Client: The target is a head decoration protein from Bacillota: MPYVKAIEKFQRANFLASSKVQAFTYLVSDVGVTPDANGKKIVKAGTILPTNDATAVGILYTDVDVTNGPQPGSLIVEAYVLEARLHTAPEDAAKTALKEIKFR

Our starting design is a 92-residue minibinder: SELRRIMRRIVRTIVRAAMASGSPDKFLEMYRRMSAPVLMSYAVNFGIVRGIISRRTGRRLEQLIREAGLEAAKRLFLTLYEEVLAEERHHQ

Where do they meet?

Consultant: All structures and outcomes here come from comparing computed models, and none is measured. The binder's third helix lies against target strand residues F24, Y26, L27, V57 and V77, a largely hydrophobic surface. Its first two helices meet target loops, including V31, T51, D53, A54 and T55. Throughout, swaps are in the binder, and the partners they touch belong to the target.

Client: Round one pairs S21E with Y42N. S21 grazes target D53 and A54; Y42, in helix three, rests against Y26, P50 and V57 and hydrogen-bonds to T55's backbone. Would this variant improve our hit?

Consultant: No, the prediction is a major setback, with no reliable binding pose. Asparagine probably cannot fill the ring's space or match its reach, though S21E may share the blame.

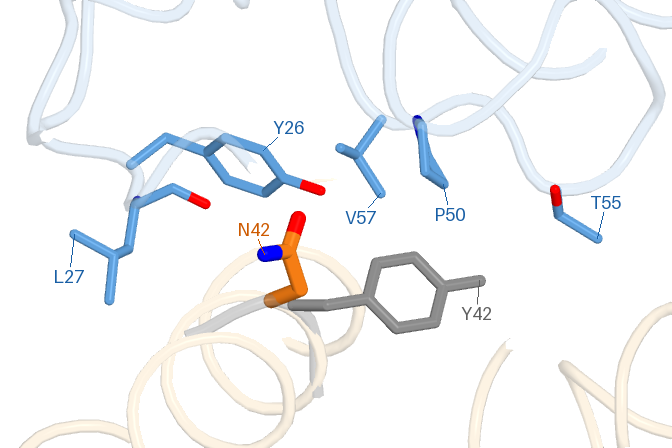
Y42N is overlaid on the earlier pose, with the old side chain gray, the new orange, and target Y26, P50, T55 and V57 blue. Throughout, dashed lines are the polar contacts of just the one model drawn; the text counts only contacts that most of the models share.

Client: Round two has N45V and R50M, both in helix three. N45 touches target Y26; R50 hydrogen-bonds to A54's backbone and touches A97. Would they make the binder better?

Consultant: Probably not; it looks far worse and has no dependable placement. Methionine cannot donate arginine's hydrogen bond, a plausible cause, but this round doesn't separate the swaps.

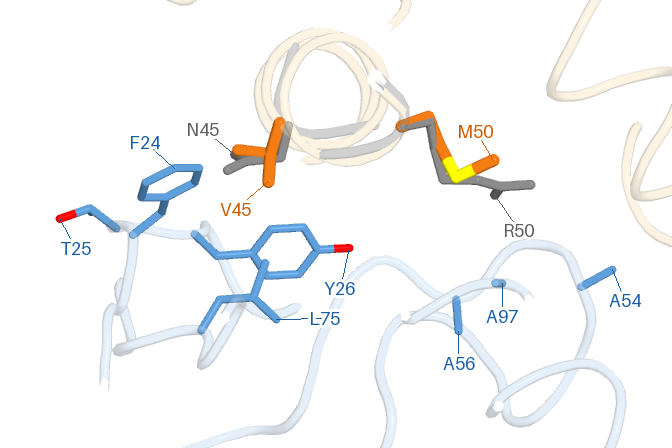
N45V and R50M are overlaid on the earlier pose near target Y26, A54 and A97.

Client: Round three changes the same residues, facing target Y26, A54 and A97, with N45T and R50Q. Is it worth pursuing?

Consultant: Yes, it is predicted to bind better and becomes the working design. T45 touches target V57 as well as Y26. Q50 hydrogen-bonds to A97's backbone and leans on K99, while binder R55 gains a hydrogen bond to Q22. Threonine's methyl may suit the hydrophobic strands while glutamine preserves a donor, but neither earns sole credit.

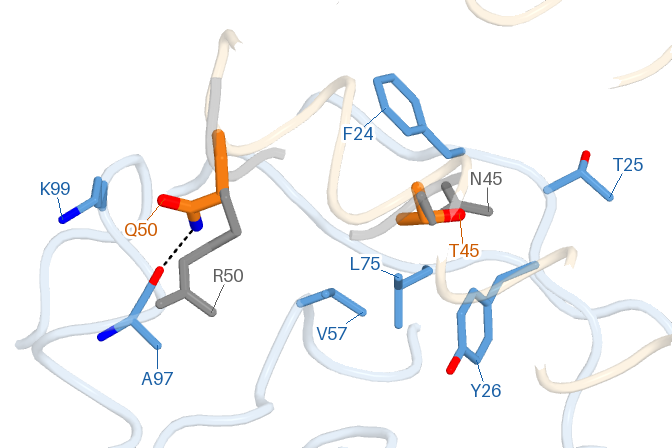
N45T and R50Q appear with target Y26, V57, A97 and K99.

Client: Round four is V49L. This helix-three valine nestles among target F24, V57 and V77. Does binding drop?

Consultant: Yes, predicted binding drops sharply, leaving no trustworthy pose. Leucine is also hydrophobic, so its extra length or different branching probably fits poorly.

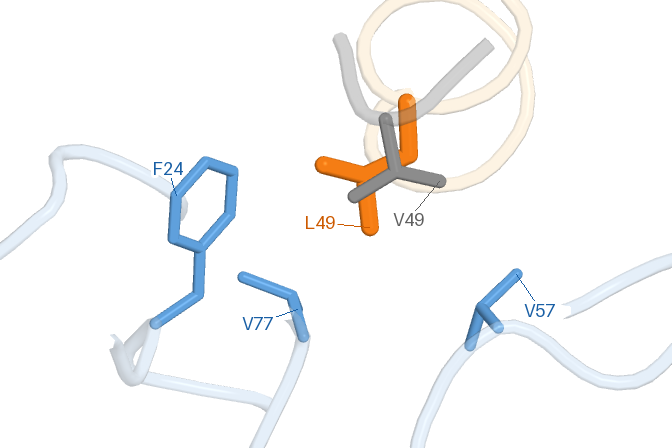
V49L is shown beside target F24, V57 and V77.

Client: Round five is S35V, at a binder loop residue that brushes target P70. Would it improve on the working design?

Consultant: No, it is a large computed setback, with no convincing pose. So light a contact hardly explains that; perhaps branched valine disturbs the loop leading into helix three.

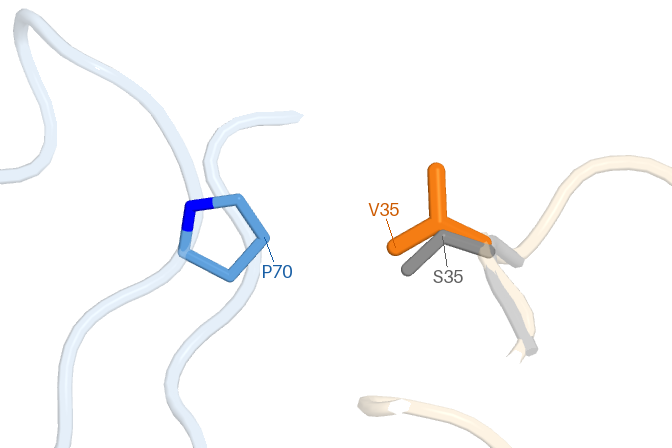
S35V is overlaid on the earlier pose near target P70.

Client: Round six combines Y42E and F46Q. Y42 touches target P50 and V57 and bonds to T55's backbone; F46, a helical turn away, also meets V57. Would these help?

Consultant: Probably not; the variant looks much worse, and its position on the target is uncertain. Replacing both rings with polar side chains likely strips the hydrophobic cover from target V57.

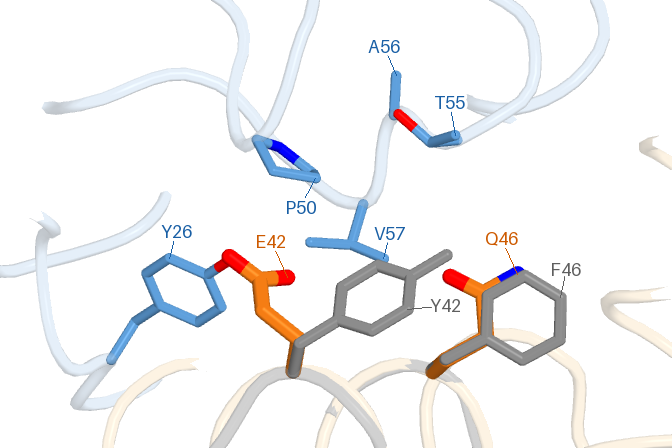
Y42E and F46Q are overlaid on the earlier pose by target P50, T55 and V57.

Client: Round seven has R33K and V49A. R33, in helix two, skims target V31; V49 contacts F24, V57 and V77. Is this one worth pursuing?

Consultant: No, it is expected to bind far worse. K33 has no lasting contact, and A49 reaches only target V77. Alanine is probably too small where leucine seems too long, although R33K may contribute.

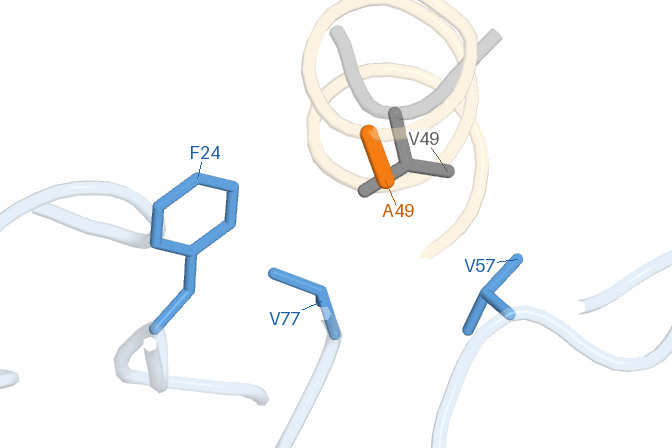
V49A appears with target F24, V57 and V77.

Client: Round eight is V38Q with H90S. V38, in helix three, sits against target L27, S29 and P70; H90, in helix five, has no regular partner. Does binding drop?

Consultant: Yes, steeply, in the prediction. Q38 keeps those neighbours and adds a hydrogen bond to S29. Elsewhere, binder F27 and Y42 gain packing, but M30, S41 and V49 lose theirs against target T51, L27 and F24, respectively. The longer, polar glutamine may unsettle the fit, though H90S isn't ruled out.

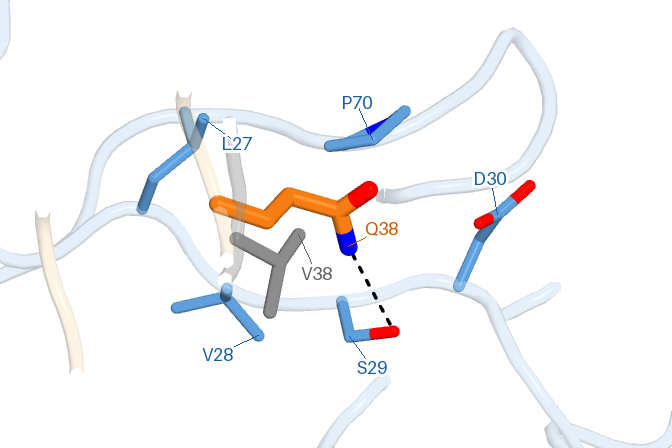
V38Q is shown with target L27, S29 and P70.

Client: Round nine is S41V. This helix-three serine touches target L27 and hydrogen-bonds to its backbone. Would switching improve our hit?

Consultant: No, the modelled setback is large. The binder shifts, V41 finds no stable partner, and contacts elsewhere go, including binder V49's with target F24, although T45 now reaches F24. Valine lacks the hydroxyl that probably pins the helix to the strand.

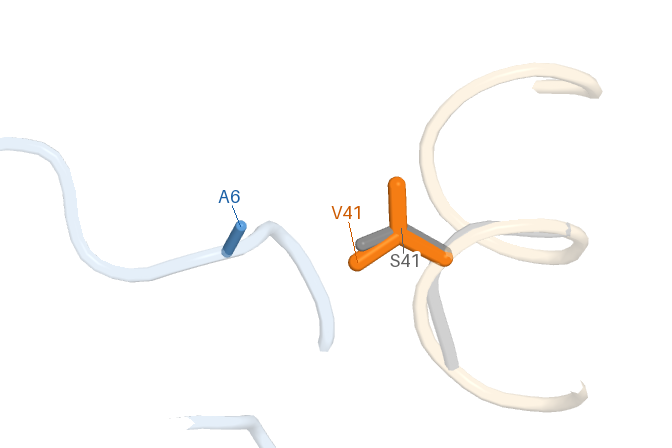
S41V appears near target A6, with the old binder laid onto the new pose.

Client: Round ten pairs S21A and F27L. S21, in helix one, grazes target A54; F27, in helix two, covers D53, A54 and T55. Would they make the binder better?

Consultant: Probably not; it looks unchanged, so neither is kept. A21 rests on target D53, the leucine only skims T51, D53 and T55, and binder R55 loses its bond to Q22. The phenyl ring seems dispensable, unless alanine compensates.

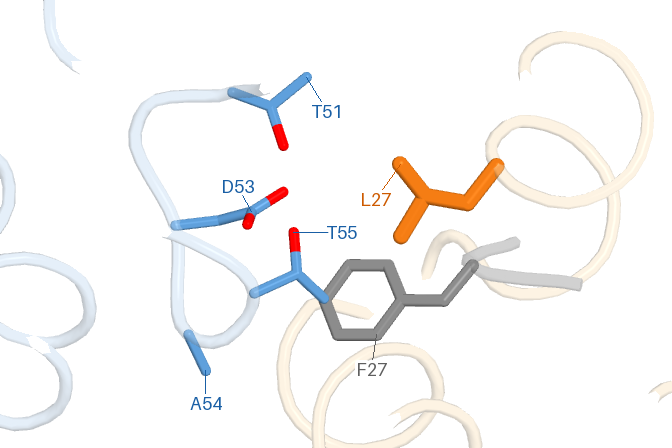
F27L is shown beside target T51, D53, A54 and T55.

Client: Round eleven is Q50T. Q50 bonds to target A97's backbone and touches K99. Is it worth pursuing?

Consultant: No, predicted binding is far weaker. T50 makes no consistent contact, the pose moves, and binder M30 and R55 lose their links to target T51 and Q22. Threonine is probably too short to reach the backbone.

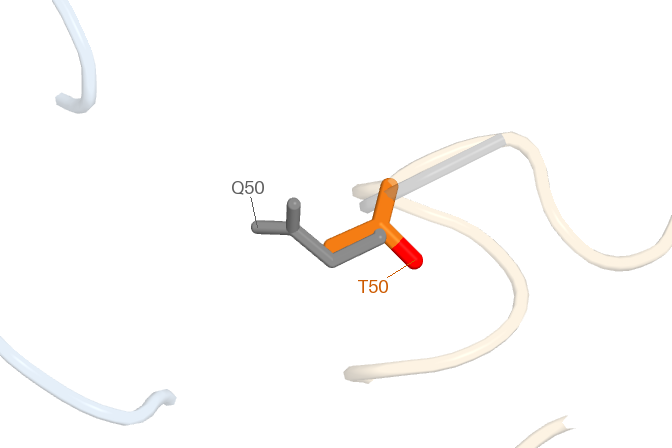
Q50T is shown with the old binder laid onto the new pose and no target residue close enough to draw.

Client: Round twelve is L70H, in helix five, where leucine has no persistent target contact. Does binding drop?

Consultant: No, predicted binding climbs, and L70H joins the working design. Histidine has no steady partner either, so the contacts don't explain the gain.

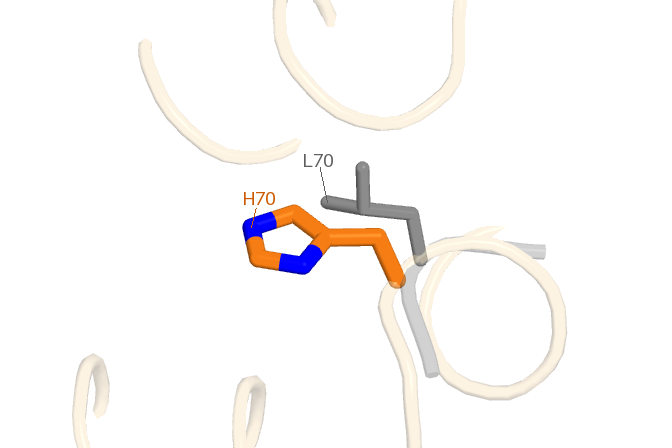
L70H appears with no target residue near enough to draw.

Client: Round thirteen is F27I alone. The ring currently lies against target D53 and T55. Would that improve our hit?

Consultant: No, it models as a lateral change and is set aside. Isoleucine only brushes those residues, while binder S21 gains a hydrogen bond to target A54's backbone and M30 meets P50. Those gains may offset the lighter packing.

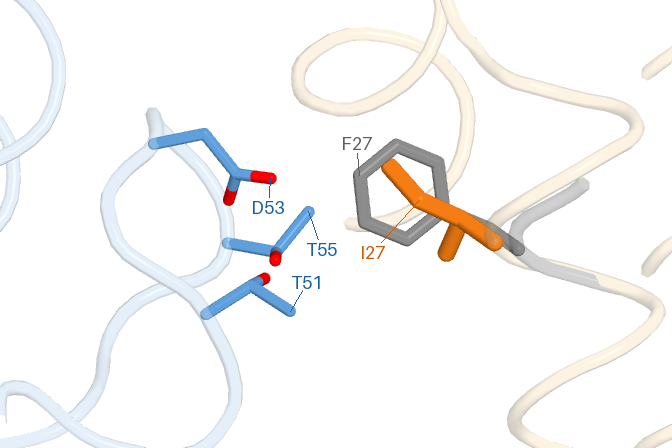
F27I is shown near target T51, D53 and T55.

Client: Round fourteen combines F27H and Q50R. F27 touches target D53 and T55; Q50 bonds to A97's backbone. Would they make the binder better?

Consultant: Probably, yes, and both are carried forward. H27 hydrogen-bonds to target D53 and T55 while still resting on T55. The restored R50 bonds to A54's backbone. Binder S21 gains contact with D53, and M30 loses its packing against T51. A polar ring plausibly suits this polar loop, but either swap could drive the gain.

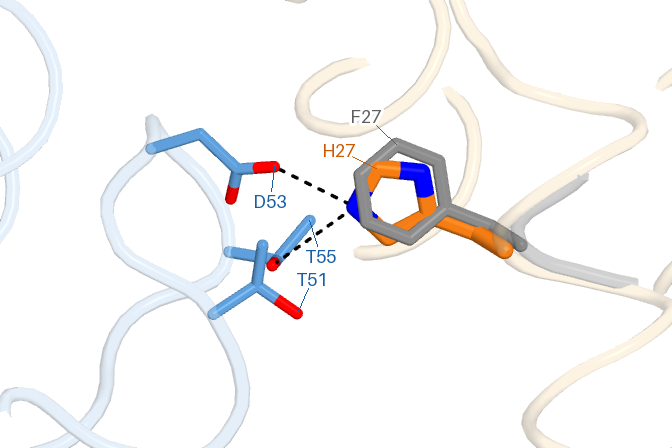
F27H appears beside target T51, D53 and T55.

Client: Round fifteen is R33E, reversing a charge that rests against target V31. Is it worth pursuing?

Consultant: Not for binding; the prediction is about the same, so R33 stays. Glutamate also touches V31, suggesting this contact relies on the side chain's carbons more than its charge.

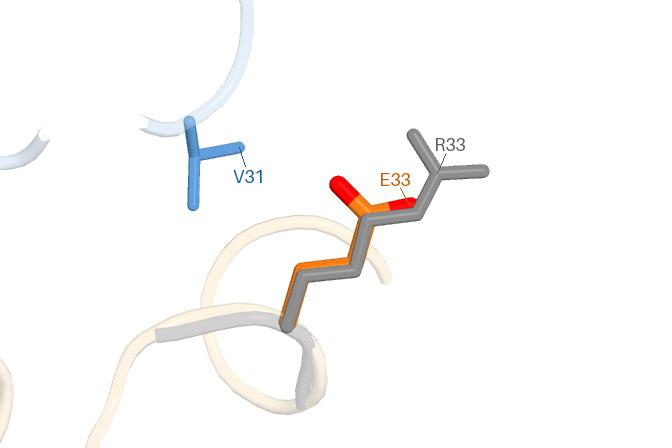
R33E is shown with target V31.

Client: Round sixteen has H27Y and M34R. H27 bonds to target D53 and T55; M34, in a binder loop, lightly touches S29, V31 and P50. Does binding drop?

Consultant: Yes, computed binding drops. Y27 touches both D53 and T55 but hydrogen-bonds only to D53, and R34 settles against V31. Binder R50 gains a bond to target A56's backbone, while A17, S21 and R33 lose contacts. The bulkier ring may fit the target loop less well, or R34 may displace R33.

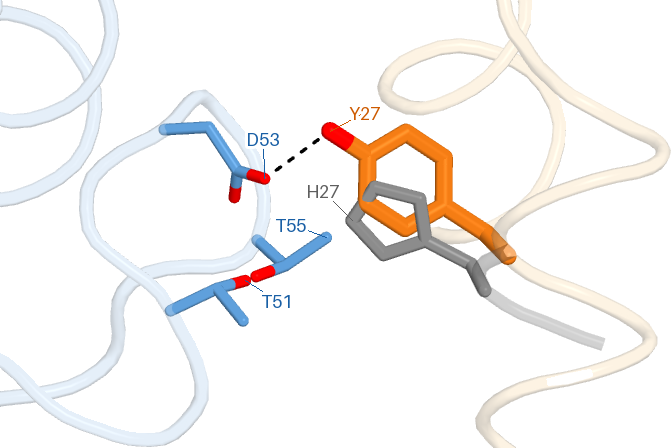
H27Y appears near target T51, D53 and T55.

Client: Round seventeen is M30E, in helix two, where methionine grazes target V31, P50 and T51. Would it improve on the working design?

Consultant: No, it is predicted to be a sideways move, so M30 stays. Glutamate just reaches T51, while binder R50 and R55 gain hydrogen bonds to target A56's backbone and Q22. The position seems peripheral enough to tolerate a charge.

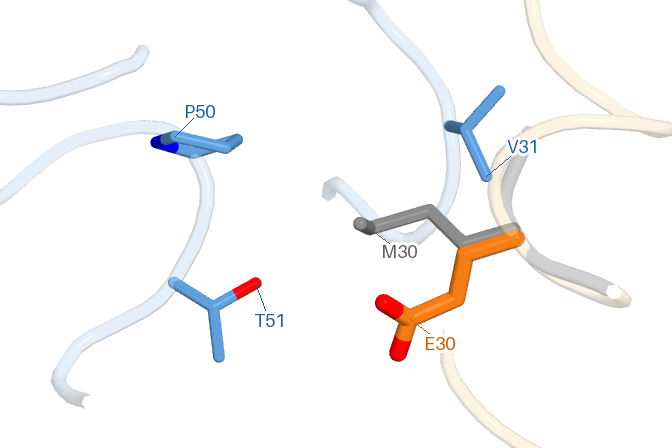
M30E is shown with target V31, P50 and T51.

Client: Round eighteen pairs Y42I and R50Y. Y42 contacts target Y26, P50 and V57 and bonds to T55's backbone; R50 bonds to A54's. Would these help?

Consultant: Probably not; it looks far worse. The binder shifts, I42 retains only Y26, and Y50 has no stable partner. Binder H27, S41 and V49 lose interactions too. Losing both backbone bonds along with tyrosine's packing is a likely cause, though each swap's share is unknown.

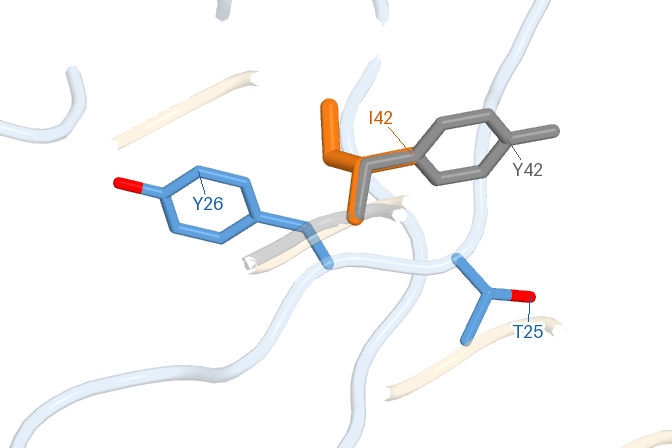
Y42I appears near target T25 and Y26, with the old binder laid onto the new pose.

Client: Round nineteen is T45V. Threonine sits against target Y26 and V57. Does binding drop?

Consultant: No, predicted binding holds steady, and T45 stays. Valine keeps those contacts and adds target F24, so the small, branched shape probably matters more than the hydroxyl. That also points toward R50M as the trouble in round two, although the surrounding design differs.

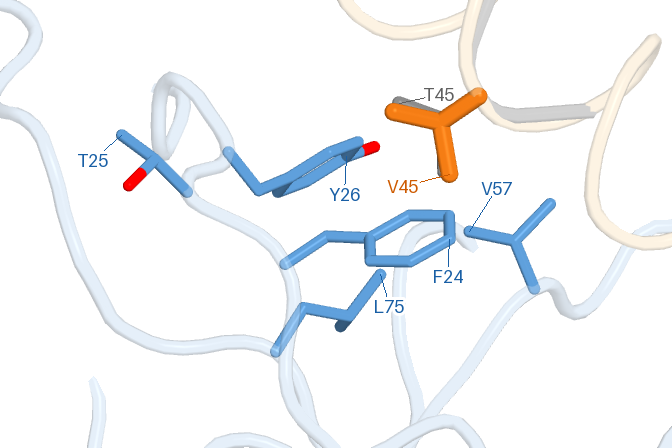
T45V is shown beside target F24, Y26 and V57.

Client: Which design comes out best overall?

Consultant: The working design from round fourteen, which differs from the start by F27H, N45T and L70H: SELRRIMRRIVRTIVRAAMASGSPDKHLEMYRRMSAPVLMSYAVTFGIVRGIISRRTGRRLEQLIREAGHEAAKRLFLTLYEEVLAEERHHQ

It is predicted to bind far better than the start, with a confidently modelled interface.

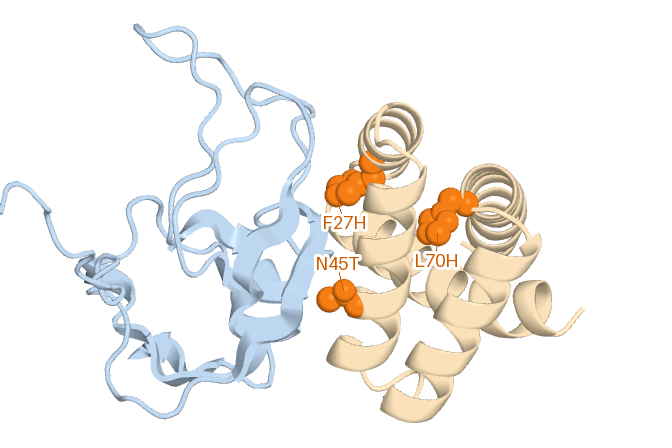
The final complex shows the target in pale blue, the binder in pale orange, and side chains that differ from the start as orange spheres.

Client: So what does this target want from a binder?

Consultant: The predictions favor a helix closely fitted to the target's hydrophobic strands: valine at binder position 49, a small branched residue at 45, and probably valine at 38 and the rings of Y42 and F46, though those three change only in paired swaps.

They also favor hydrogen bonds to the target's backbone, from S41, Y42 and a long donor at 50, either arginine or glutamine. Histidine at binder position 27 appears to suit the target's D53 and T55, while H70 is favored for no evident reason. Binder positions 30 and 33 tolerate glutamate.

The predictions argue against resizing V49, placing valine at 35 or 41, shortening the donor at 50, or trading the central hydrophobic side chains for polar ones.